The target is a DUF7344 domain-containing protein, or possibly one domain of it. Its site combines a loop and neighbouring helical residues near the start of the chain with a helix near the end. The binder is a 68-residue minibinder with two helices facing this site.

Target sequence: MSRNERSRISTVDDVHDGLFLTPVSVDRLFDVLAHPGRRYLLAYLLEHEEASCYELVEHVLDRTDVYEDRSEGEIRGQLVETFRETHLPVLDDAGFVTYNEETDLVRPTVAARSIEPFLELAKEYQQEYVDRAVPS

Starting binder: SKEAYLEFLAEFRRELQRRVTEDFLEDLRRSSDDDEDDDEERIRRFRRFMRRINKKLEEIVLDYLENN

Co-folded model of the target and the binder:
């Protein structure tokens, strides 16, 4: 069974049309949305429907204050590593994106659209109490 | 089922409210005892934020019920 099917079974056994629910528990959803980088990736994908990991990194870099060229190159390398090693696997495992490592393409799932309003709530919460820069 | 989804939303609402309330209490603990005007502003911000969050959560519930 896939991890999405297991999550769906633990949450969805009480719901026969599981396509309209998040594939994860409330605790897991809070964990997924706790990192601003993951919220940013989801918001971008919901707007653009498909992107490569490279495109996602470039979009974040456009919003990052980079004062030195050397610093930008190091930031880009770290973002690529972090997205591929951490954020995309976390989002894929939670059922909010599909990441094809062979093509480097990322797509949002139907479940990601169900949680879009929660992205806005998480953003407002962070802005109210602790505002963090775009992901490193 | 609709009931399971609504239970999920209720749990999410309680957890979010708990987290915001804890952050608010931590914010108050960091304030100076001599600065009552700052505490009043912190309380007003908290109340406005809680109203806004509750309104957004109500909209999420209403949208779901309207479409299901």
């Amino acid at each position: 069974m896939s991890r999405n099917e297991r999550s769906r079974i633990s949450t969805v056994d009480d719901v026969h049309d599981g396509l309209f629910l998040t594939p994860v528990s409330v605790d897991r959803l809070f964990d997924v949305l706790a990192h601003p980088g993951r919220r940013y990736l989801l918001a971008y994908l919901l707007e653009h429907e498909e992107a490569s990991c490279y495109e996602l990194v470039e979009h974040v870099l456009d919003r990052t204050d980079v004062y030195e060229d050397r610093s930008e190159g190091e930031i880009r390398g770290q973002l690529v590593e972090t997205f591929r090693e951490t954020h995309l696997p976390v989002l894929d495992d939670a059922g909010f994106v599909t990441y094809n490592e062979e093509t480097d393409l990322v797509r949002p799932t139907v479940a990601a659209r169900s949680i879009e309003p929660f992205l806005e709530l998480a953003k407002e919460y962070q802005q109210e109490y602790v505002d963090r820069a775009v992901p490193s | 089922s609709k009931e399971a989804y609504l239970e999920f939303l209720a749990e999410f609402r309680r957890e979010l409210q708990r987290r915001v309330t804890e952050d608010f209490l931590e914010d108050l603990r960091r304030s100076s005892d001599d600065d009552e005007d700052d505490d009043e502003e912190r309380i007003r911000r908290f109340r406005r934020f809680m109203r806004r969050i509750n309104k957004k959560l109500e909209e999420i519930v209403l949208d779901y019920l309207e479409n299901n």

Every structure and binding outcome here is predicted, and none is measured. Replacements are always in the binder, and each mutant is built from and compared with the best design so far.

## Mutant 1

Problem: F46, on the second helix, grazes target Y129. What does F46->Y do?

Solution: Predicted binding is improved, and Y46 is carried forward. It still only grazes Y129, while binder R45 approaches the like-charged target R132. These contacts do not explain the gain.

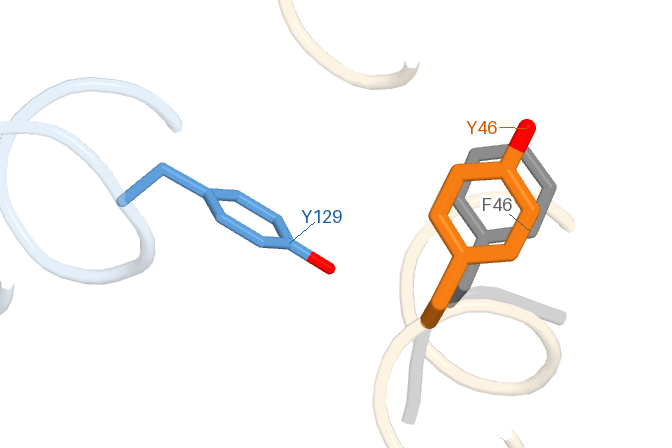
F46->Y beside target Y129, with the old side chain gray, the new one orange and target residues blue. In every panel, a dashed line is a polar contact in that particular model; only those that persist from model to model count as bonds in the text.

## Mutant 2

Problem: F12, on the first helix, rests against target V26, L29, F30 and F118. How does F12->M fare?

Solution: The mutant is expected to be a weaker binder and is dropped. Methionine reaches the same residues, and binder R19 gains salt bridges to target D27 and D31, but binder F8 loses target F20. A flexible chain may fill this hydrophobic patch less well than a ring.

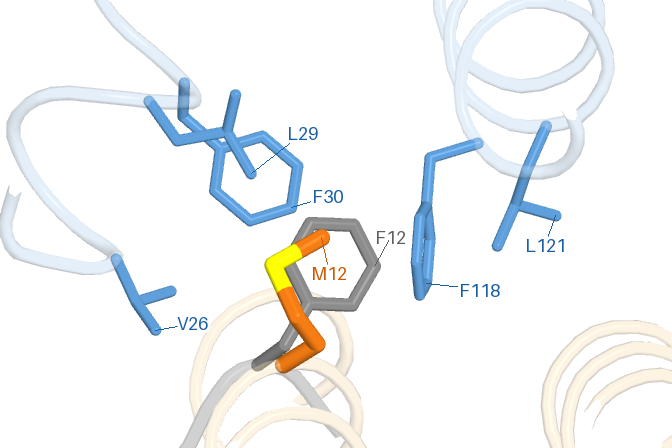
F12->M among target V26, L29, F30 and F118.

## Mutant 3

Problem: L9 touches target F118, F12 covers the hydrophobic patch, and F49 lies against target E124, Y125, E128 and Y129. What follows from L9->M/F12->M/F49->Y?

Solution: Predicted binding is greatly reduced, with no reliable placement of the binder. M12 is already unfavorable alone, and the other replacements may add to the loss.

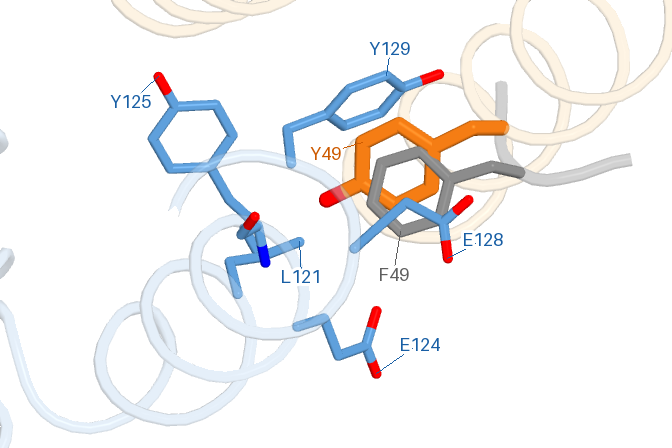
F49->Y near target E124, Y125, E128 and Y129.

## Mutant 4

Problem: F8 contacts target F20, T22, V26, L29 and F118, and L57 meets target L121. What about F8->V/L57->K?

Solution: By the model, this mutant is far less likely to bind, and its position is uncertain. Valine may leave a gap, while lysine brings charge to a nonpolar contact. Either could be responsible.

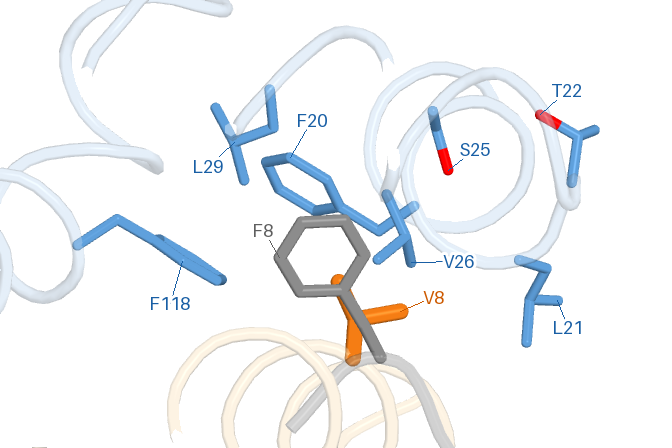
F8->V near target F20, T22, V26, L29 and F118.

## Mutant 5

Problem: F8 and F12 share target V26, L29 and F118. How does F8->W/F12->Y compare?

Solution: It is expected to be a much stronger binder and becomes the best design so far. Both rings keep those contacts, and W8 adds a hydrogen bond to the backbone of target V24. Tryptophan's larger ring and NH group plausibly suit this meeting of loop and helix, though neither replacement is tested alone.

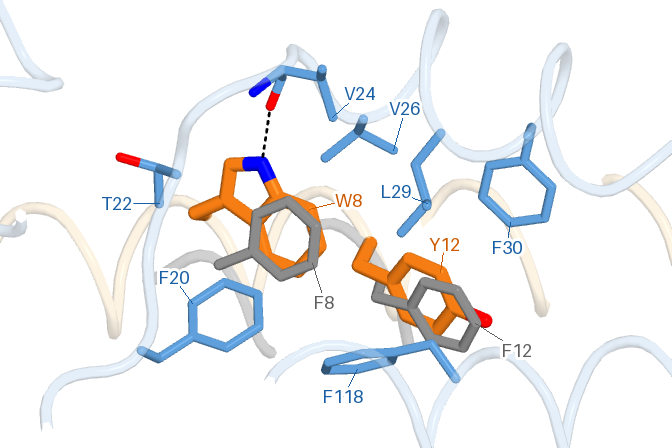
F8->W/F12->Y against target V24, V26, L29, F30 and F118.

## Mutant 6

Problem: V20 touches target Y125 and Y129, F24 touches Y129, and R52 forms a salt bridge with target E124. What does V20->T/F24->L/R52->K do?

Solution: The combination is expected to hurt badly, and no dependable complex emerges. Lysine keeps the charge, so poorer packing against the tyrosines is a possible cause.

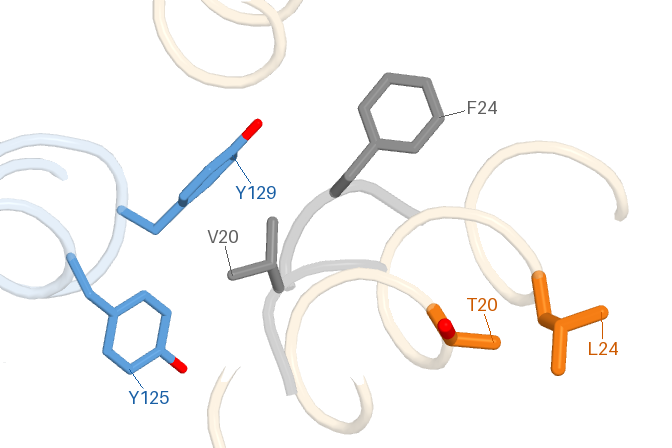
V20->T/F24->L, laid onto the earlier pose, near target Y125 and Y129.

## Mutant 7

Problem: S1 has no steady contact, W8 nestles beside the target loop, and D23 hydrogen-bonds to target Y125. What happens with S1->K/W8->R/D23->M?

Solution: Predicted binding is sharply reduced, and the model cannot place the binder with confidence. Trading W8's ring for a charge on a hydrophobic surface is the likeliest cause, although it is not isolated.

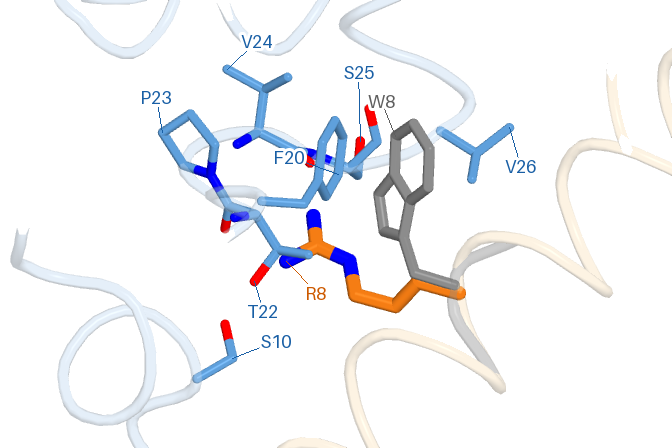
W8->R, laid onto the earlier pose, near target F20, T22, V24 and V26.

## Mutant 8

Problem: K56 lies against target L121 and forms a salt bridge with target E124. What is the effect of K56->R?

Solution: Predicted binding is essentially unchanged, and K56 stays. Arginine keeps both interactions, suggesting that either long, positive side chain serves.

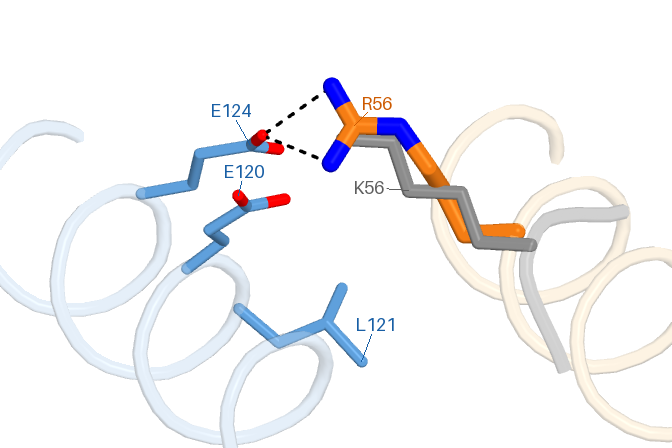
K56->R beside target L121 and E124.

## Mutant 9

Problem: Y12 covers the patch around target F30, V20 meets target Y125 and Y129, and I53 touches target L121. How does Y12->L/V20->A/I53->R fare?

Solution: A far weaker binder is expected, with no trustworthy pose. Smaller side chains and a charge beside L121 could each undermine hydrophobic packing.

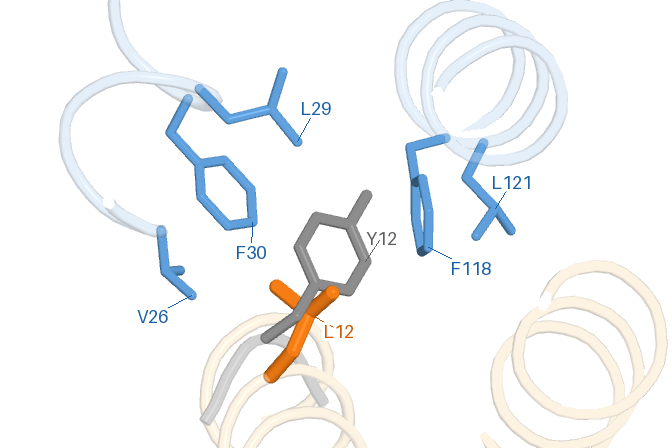
Y12->L, laid onto the earlier pose, near target V26, L29, F30 and F118.

## Mutant 10

Problem: I60 sits against target P117 and F118. What does I60->E do?

Solution: It is expected to hurt greatly. Glutamate loses F118 and only brushes P117, the binder shifts, and its F49 leaves target Y129. This nonpolar spot probably cannot compensate for taking a carboxylate out of water.

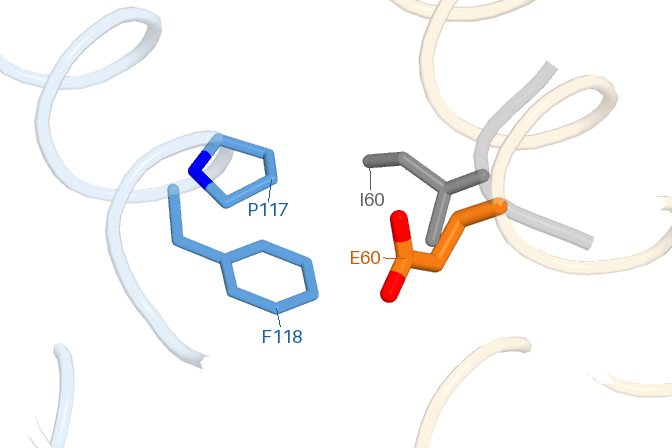
I60->E beside target P117 and F118.

## Mutant 11

Problem: E15 touches target V26 and F30 near the like-charged target D27, and R19 lies on F30. What follows from E15->L/R19->N?

Solution: The model makes binding much less likely. The binder shifts, L15 keeps only F30, and N19 skims F30 and target Y125. The long side chains may supply packing that matters more than relieving the charge repulsion.

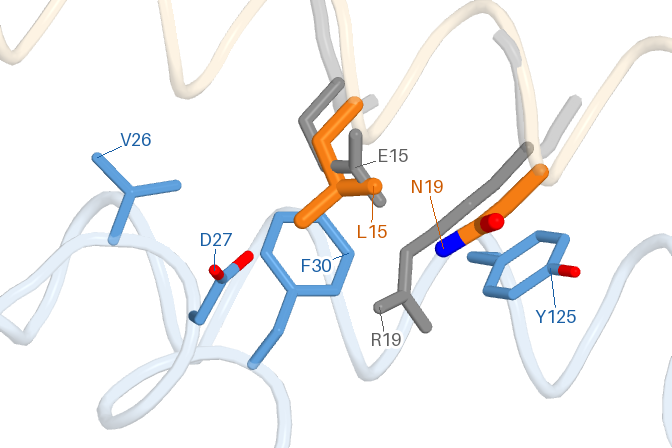
E15->L/R19->N near target V26, D27, F30 and Y125.

## Mutant 12

Problem: Y5 rests on target F20 in the loop. How does Y5->I compare?

Solution: Predicted binding stays about level, so the replacement is not adopted here. Isoleucine touches target L21 instead, apparently exchanging one hydrophobic contact for another.

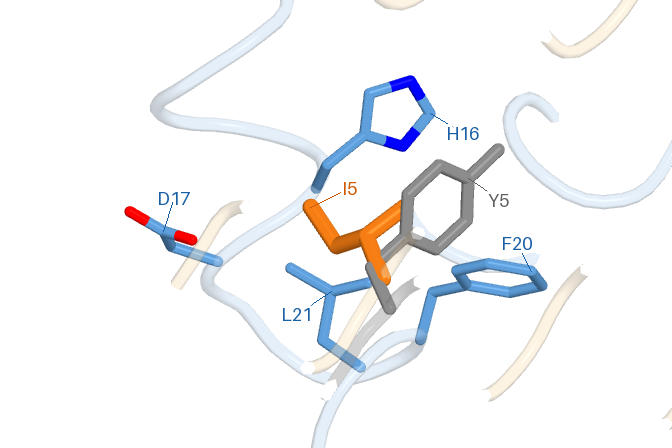
Y5->I near target F20 and L21.

## Mutant 13

Problem: F24 touches target Y129, and L57 touches target L121. What happens with F24->V/L57->R?

Solution: The mutant is expected to be a much weaker binder, and its placement is unreliable. As in mutant 4, a charge at 57 is suspect, but it again comes with a lost ring.

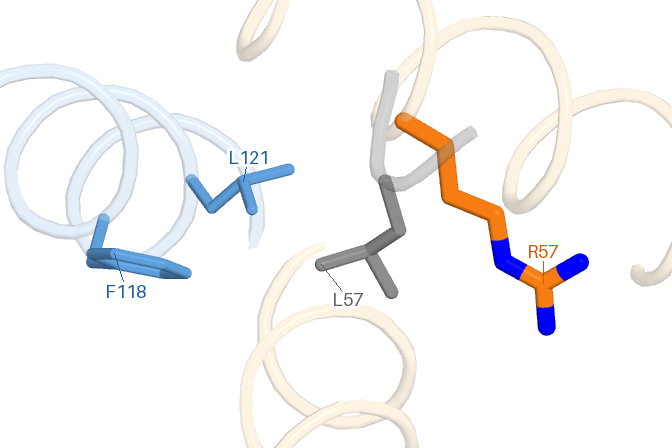
L57->R, laid onto the earlier pose, near target F118 and L121.

## Mutant 14

Problem: L57 meets target L121, and I60 meets target P117 and F118. What about L57->A/I60->V?

Solution: Predicted binding is reduced. V60 keeps its partners, but A57 has no steady contact, and binder W8 loses F118. Despite a new salt bridge from binder R19 to target D27, the smaller side chains probably leave the interface looser.

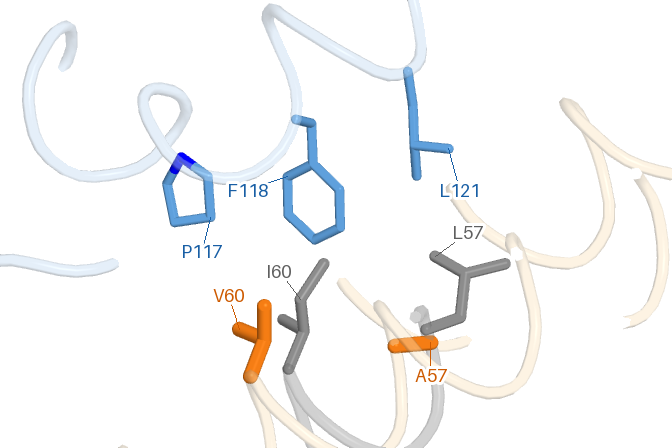
L57->A/I60->V near target P117, F118 and L121.

## Mutant 15

Problem: Y5 touches target F20, L16 touches target F30, and D23 hydrogen-bonds to target Y125 while contacting Y129. What does Y5->I/L16->F/D23->Q do?

Solution: The combination is expected to help, and all of it is carried forward. I5 keeps F20, Q23 keeps Y129 but loses the hydrogen bond, and F16 spans target F30, L121 and Y125. Since I5 alone is neutral, F16's wider reach is a plausible reason, though Q23 may contribute.

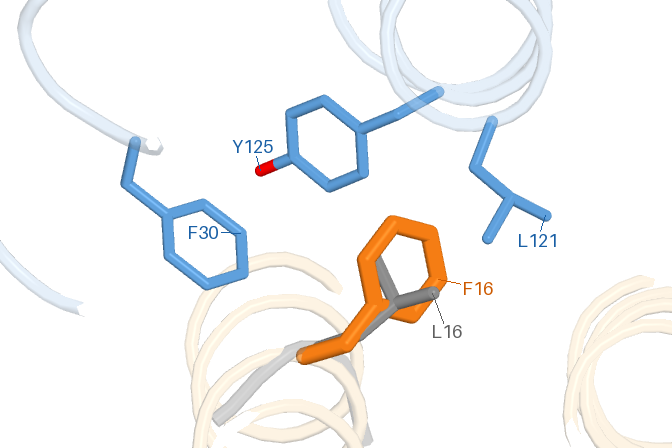
L16->F among target F30, L121 and Y125.

## Mutant 16

Problem: Y46 makes only glancing contact with target Y129. What is the effect of Y46->F?

Solution: Predicted binding is greatly reduced, so Y46 stays. F46 has no steady contact, the binder shifts, and its F16 loses target Y125. This agrees with mutant 1, but the contacts do not reveal why the hydroxyl matters.

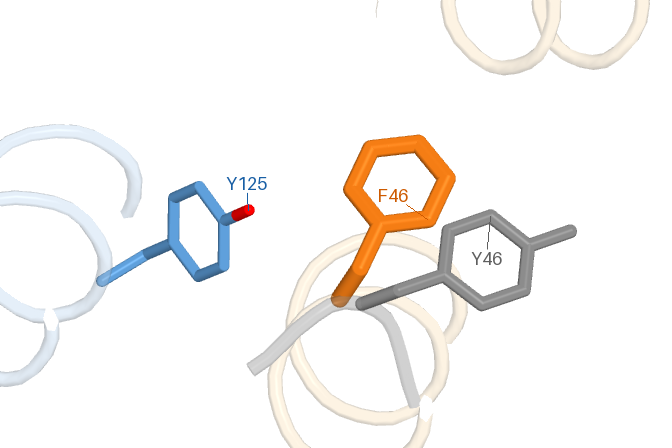
Y46->F near target Y125, with the old binder laid onto the new pose.

## The resulting design

Mutant 15 is the best overall, carrying Y5->I/F8->W/F12->Y/L16->F/D23->Q/F46->Y. It has a confidently modelled interface and is expected to be a much stronger binder than the start.

Final binder: SKEAILEWLAEYRREFQRRVTEQFLEDLRRSSDDDEDDDEERIRRYRRFMRRINKKLEEIVLDYLENN

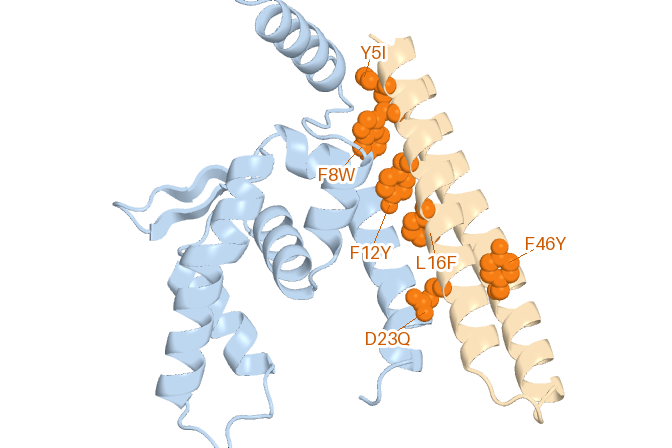
The final complex, with the target pale blue, the binder pale orange and side chains that differ from the start as orange spheres.

The predictions favor aromatic side chains at binder positions 8, 12 and 16, covering target V26, L29, F30, F118 and L121, with W8 also hydrogen-bonding to the target loop. They favor sizeable hydrophobic residues at 57 and 60, against target L121, P117 and F118, and tyrosine at 46. Position 56 accepts lysine or arginine opposite target E124, and position 5 accepts tyrosine or isoleucine.

On the less direct evidence of combined replacements, they also favor keeping long side chains at binder 15 and 19 over target F30, and hydrophobic ones at 20 and 49 beside the target tyrosines. The changes they disfavor are losing the ring at 12, shrinking the packing residues, and placing charge on the hydrophobic face, most clearly at 60.